# Side-chain changes in a minibinder against nicotinamide-nucleotide amidase

The target was nicotinamide-nucleotide amidase from Candidatus Manganitrophaceae, possibly a single domain of the protein. Its site combined two helical segments with a neighboring strand and loop. The binder was a 71-residue minibinder.

Target sequence: MKETNLSHHEKALPLQIGGLLQEHHLRLATAESCTGGQIASQITAVAGASDYFESGVITYSNAAKTRILSVPEELIEEKGAVSAEVAQAMAEGVRKNEKVALGLSVTGIAGPEGGSDEKPVGLVFIALAHQNETEVKRFRLSGDRKTIQYEATQIALEILLTYLRSLIKPLKKRPWT

Starting binder: SLFGVEADPDNPEEEPYALLFALRRAVRQQPELGPAYHRLYDAFLASVEADDPEAERRVVRELRRIAEAAQ

Every structure and binding outcome described here was computed, not measured. Each trial mutated the binder and was compared with the parent sequence, the best design up to that point.

## 1. V5T + F44Y

Val5, in the binder's opening loop, grazed target Arg140 and Leu141, while Phe44, in helix 2, lay against target Thr162. The pair amounted to a downgrade in predicted binding. No reliable pose emerged, so neither added hydroxyl could be singled out.

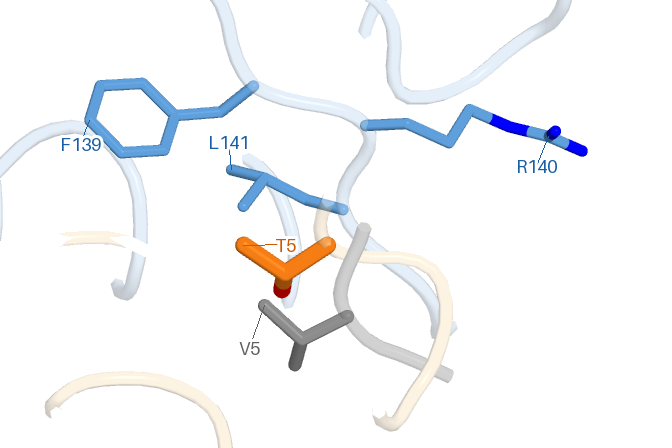
V5T beside target Phe139, Arg140 and Leu141, with the old side chain gray, the new one orange and target residues blue. In every panel, a dashed line is a polar contact in that particular model; the description keeps to bonds found in a majority of the models.

## 2. E49D

Glu49, in helix 2, formed a salt bridge with target Arg165. The mutation lowered predicted affinity and left the pose uncertain. Aspartate keeps the charge but is one methylene shorter, and may have fallen short of the arginine.

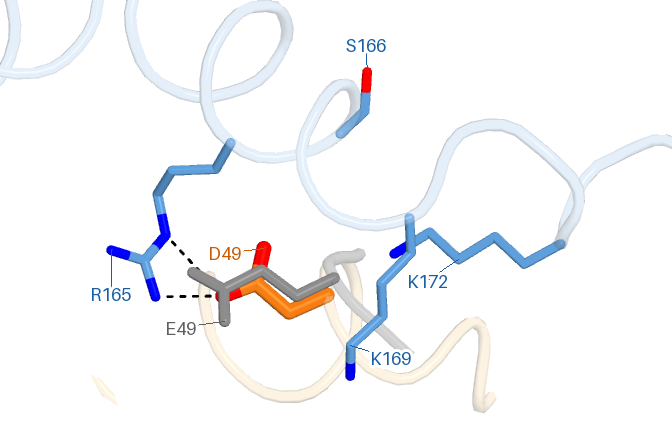
E49D with target Arg165, Ser166, Lys169 and Lys172.

## 3. E13D + Y17F + H38F

In helix 1, Glu13 brushed target Lys137, and Tyr17 rested on target Lys137, Phe139 and Ile159. His38, in helix 2, touched target Asn5 and His9 and hydrogen-bonded to the Asn5 backbone. When modeled, the combination appeared to enhance binding greatly, and it became the parent sequence.

Asp13 remained peripheral. Phe17 kept the tyrosine's partners and added target Glu158 and Thr162, while Phe38 gave up the hydrogen bond but reached target Leu6. Binder Tyr37 and Tyr41 gained hydrogen bonds to target His9 and Glu158, respectively. Less polar rings probably suited both patches, although no mutation was tested alone.

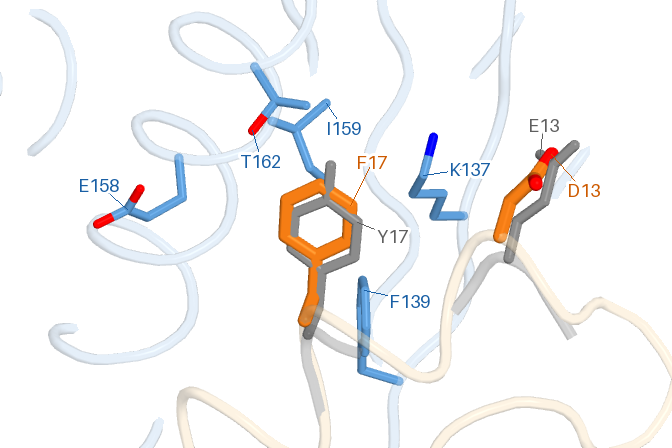
Y17F and E13D with target Lys137, Phe139, Glu158, Ile159 and Thr162.

## 4. F21E + F44Y

Phe21, in helix 1, sat against target Gln154, Ile155 and Glu158, and Phe44 against target Thr162. The computed outlook for binding was strongly negative, with no dependable pose. A carboxylate beside an isoleucine and a glutamate was a plausible liability, but F44Y could also have contributed.

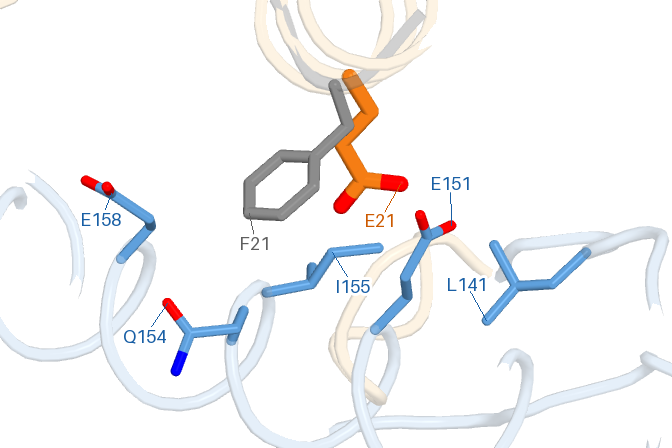
F21E laid onto the earlier design's pose, with target Leu141, Glu151, Gln154, Ile155 and Glu158.

## 5. Y41R

Tyr41, in helix 2, contacted target His9 and Glu158, hydrogen-bonding to the latter. Versus the parent sequence, the variant was predicted to bind far worse. Arg41 touched only target Leu13 and formed no salt bridge with Glu158. A flexible cation apparently could not replace a ring that both packed and positioned a hydroxyl.

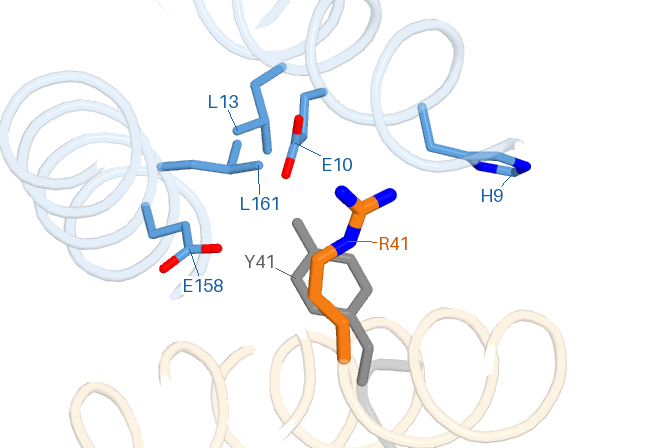
Y41R with target His9, Glu10, Leu13, Glu158 and Leu161.

## 6. V5Y + D8P + L45F

In the loop, Val5 lay on target Leu141 and Asp8 paired with target Arg138; Leu45, in helix 2, touched target Arg165. Together these mutations were a large downgrade to modeled binding.

The pose shifted. Tyr5 met target Lys137 and Phe139, Pro8 made no lasting contact, and Phe45 added target Thr162. Binder Gly4 and Glu6 lost their backbone pairing with target Ser142 and Arg140, suggesting that a bulky ring or a rigid proline had displaced the loop from the strand.

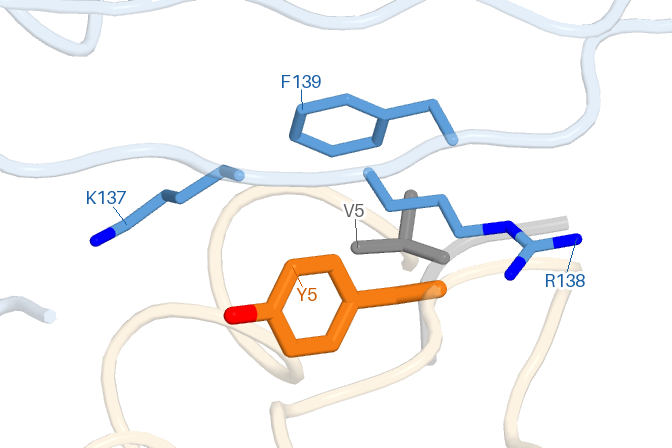
V5Y with target Lys137, Arg138 and Phe139, the old binder laid onto the new pose.

## 7. R25E + F38R

Arg25, in helix 1, hydrogen-bonded to target Ser142 and formed a salt bridge with target Glu151. Phe38 covered target Asn5, Leu6 and His9. These mutations sharply lowered predicted affinity. Glu25 placed a negative charge near Glu151, Arg38 retained only Asn5, and binder Gly4 lost its bonds to Ser142. Both repulsion and reduced packing probably mattered.

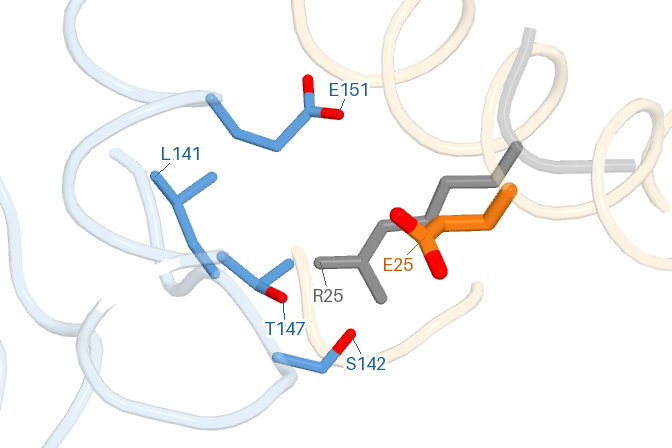
R25E with target Leu141, Ser142, Thr147 and Glu151.

## 8. F17Q + R25L

Phe17 occupied the patch around target Phe139 and Ile159, and Arg25 linked target Ser142 and Glu151. In the model, the pair appeared to impair binding severely. Gln17 hydrogen-bonded to target Lys137 but packed only against Ile159, and Leu25 merely touched Glu151. Binder Gly4 again released Ser142, hinting that the arginine helped secure the loop.

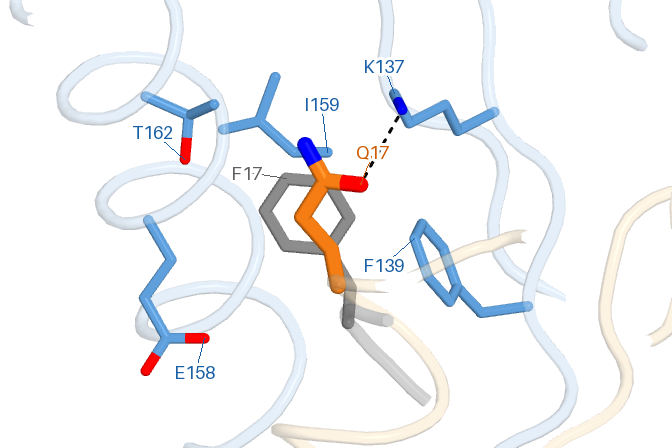
F17Q with target Lys137, Phe139, Glu158, Ile159 and Thr162.

## 9. D13Q + R24Q + R28K

In helix 1, Asp13 skimmed target Lys137. Arg24 formed salt bridges with target Glu10 and Glu158, and Arg28 with target Glu10 and Glu151. The predicted binding outlook was markedly negative. Gln13 had no steady partner, while Gln24 and Lys28 kept only their packing on target Leu6. The lost salt bridges were the likeliest cause; even lysine, though positive, did not preserve them.

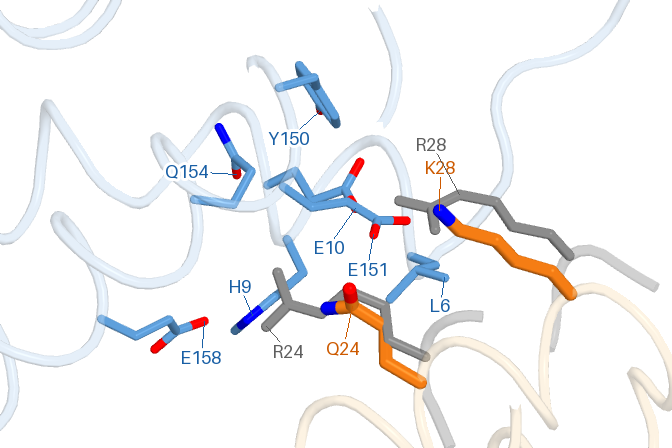
R24Q and R28K with target Leu6, His9, Glu10, Tyr150, Glu151, Gln154 and Glu158.

## 10. F21W + R25H + Y37R

Phe21 lay over target Ile155, Arg25 bound target Ser142 and Glu151, and Tyr37, in helix 2, engaged target Leu6 and His9. Against the parent sequence, the variant was expected to bind much less well.

Trp21 touched target Leu141, Glu151 and Ile155, His25 hardly reached Ser142, and Arg37 exchanged the tyrosine's contacts for a salt bridge with target Glu158. Binder Gly4 once more lost Ser142. The new ion pair apparently could not offset these losses.

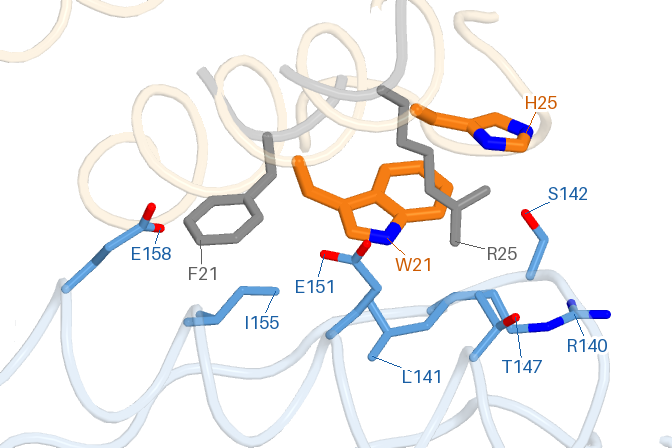
F21W and R25H with target Arg140, Leu141, Ser142, Thr147, Glu151, Ile155 and Glu158.

## 11. F21L

The Phe21 ring contacted target Gln154, Ile155 and Glu158. Leucine proved an upgrade to predicted binding and was carried forward. It packed against target Glu151 and Ile155, and binder Asp8 gained a backbone hydrogen bond with target Arg138, although binder Glu14 lost its contacts. A smaller hydrophobic side chain may have fitted more easily against the target helix.

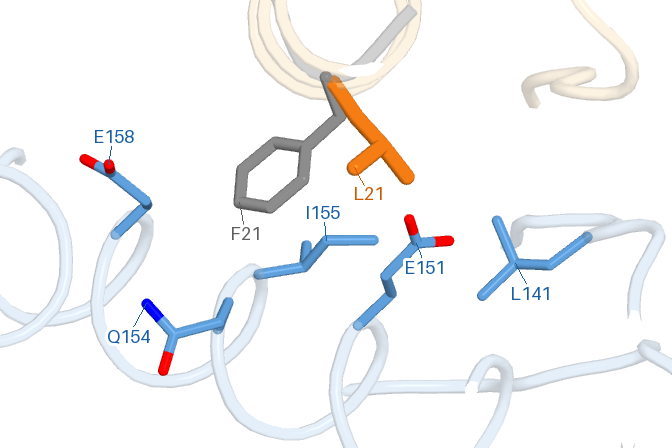
F21L with target Leu141, Glu151, Gln154, Ile155 and Glu158.

## 12. L21K

Leu21 rested on target Glu151 and Ile155. Lysine reduced computed affinity drastically, and no trustworthy pose remained. Despite the nearby glutamates, burying a charge against Ile155 was probably too costly.

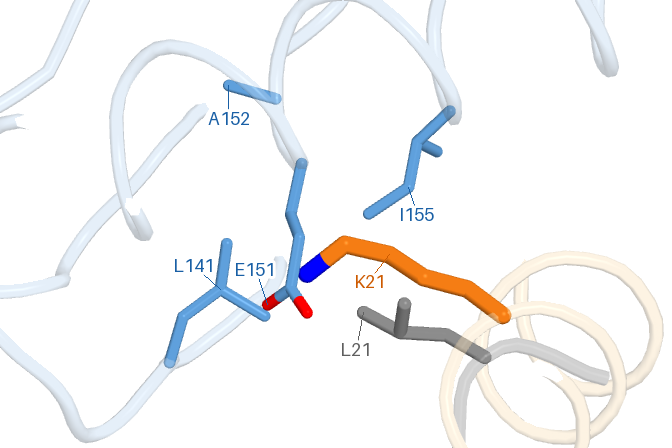
L21K laid onto the earlier design's pose, with target Leu141, Glu151, Ala152 and Ile155.

## 13. E6D

Glu6, in the loop, packed against target Arg140 and paired with its backbone. When modeled, the mutation appeared to leave binding essentially unaffected, and the parent sequence was retained. Asp6 kept both interactions, presumably because backbone pairing depends little on side-chain length.

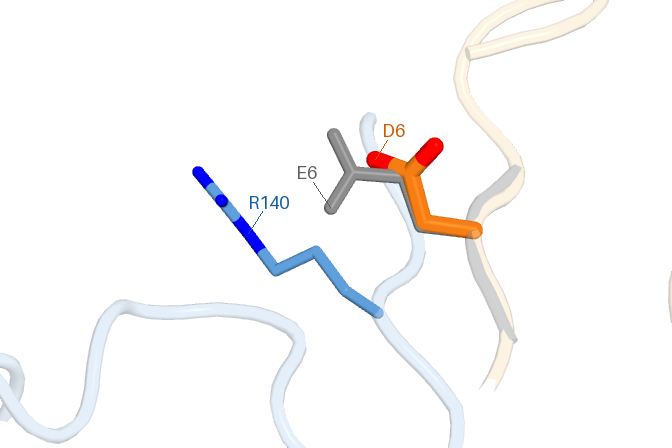
E6D with target Arg140.

## 14. E15Q + A67L

Glu15, in helix 1, touched target Phe139 and formed a salt bridge with target Lys137; Ala67, in helix 3, had no steady target partner. The computed binding outlook was positive, and both mutations entered the parent sequence.

Neither new residue made a lasting target contact. Binder Glu14 regained target Lys137 and Arg138, while binder Asp8 lost its backbone bond to Arg138. These exchanges did not clearly explain the gain.

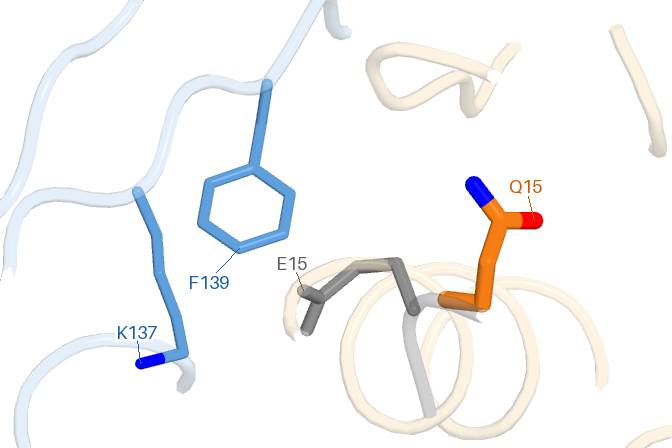
E15Q with target Lys137 and Phe139.

## 15. E6D

In the current parent sequence, Glu6 formed a salt bridge with target Arg140 alongside its packing and backbone pairing. Versus that parent, the variant was predicted to bind worse. Asp6 kept everything except the salt bridge. The shortening that had been neutral earlier probably mattered now because there was an ion pair to lose.

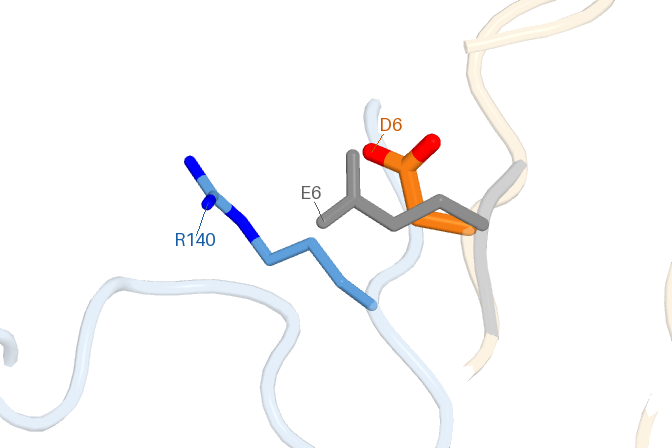
E6D beside target Arg140.

## 16. D8Y + F17H + L21I

Asp8 lightly touched target Arg138, Phe17 covered the patch around target Phe139 and Ile159, and Leu21 met target Glu151 and Ile155. The set was a downgrade to expected binding. Tyr8 stayed marginal, His17 hydrogen-bonded to target Thr162 but lost target Lys137, and Ile21 kept only Ile155. A more polar ring and a β-branched side chain may each have packed less well.

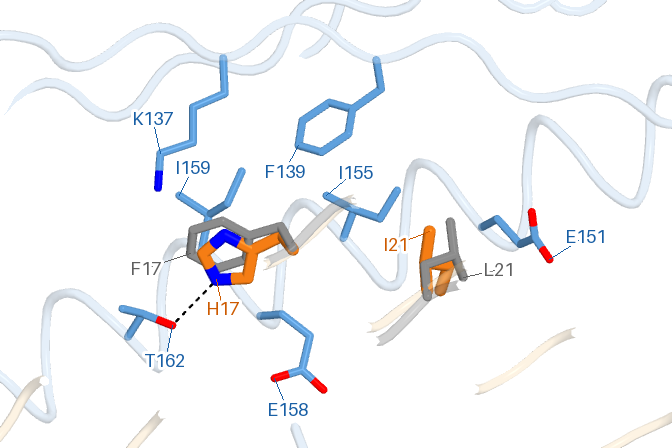
F17H and L21I with target Lys137, Phe139, Glu151, Ile155, Glu158, Ile159 and Thr162.

## 17. G4S

The backbone of Gly4, in the loop, hydrogen-bonded to both the backbone and side chain of target Ser142. Serine lowered predicted affinity steeply. Ser4 kept the bond to the side chain but lost the backbone pairing, suggesting that the loop needed glycine's small size or conformational freedom.

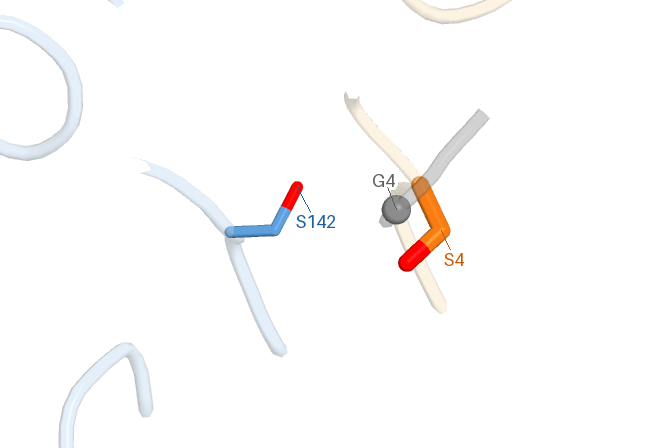
G4S with target Ser142.

## 18. The best design and what the target favored

The best design came from trial 14 and carried E13D + E15Q + Y17F + F21L + H38F + A67L. Its interface was modeled with confidence, and it was predicted to bind far better than the starting binder.

Final binder: SLFGVEADPDNPDEQPFALLLALRRAVRQQPELGPAYFRLYDAFLASVEADDPEAERRVVRELRRILEAAQ

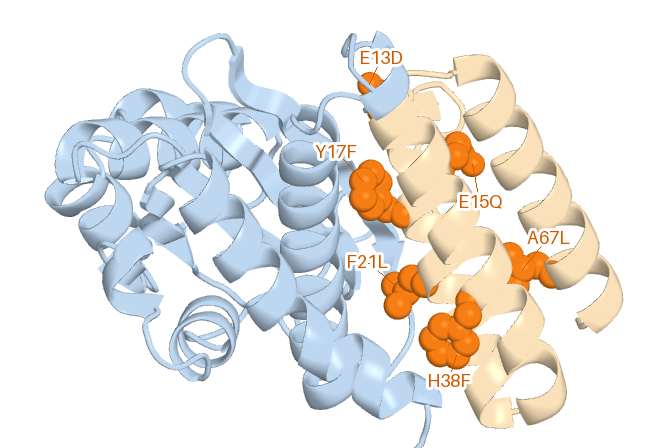
The final complex, with the target pale blue, the binder pale orange and side chains that differ from the start as orange spheres.

The predictions favored a binder loop paired with the target's strand and adjoining loop, with Gly4 at target Ser142 and Glu6 at target Arg140. In helix 1, they favored Phe17 over target Phe139 and Ile159, and the compact, nonpolar Leu21 over target Ile155. Arginines at binder positions 24, 25 and 28 complemented target Glu10, Glu151 and Glu158, with Arg25 also holding Ser142. In helix 2, aromatic residues at 37, 38 and 41 covered the surface around target Leu6 and His9, while Glu49 reached target Arg165.

The predictions argued against a side chain at binder position 4, a charge at 21, arginine at 41, and shortening glutamates engaged in salt bridges. Polar residues at 17, replacement of the helix 1 arginines, arginine at 37 or 38, tyrosine at 44, and bulk or proline in the loop also appeared unfavorable, though these were tested only in combinations.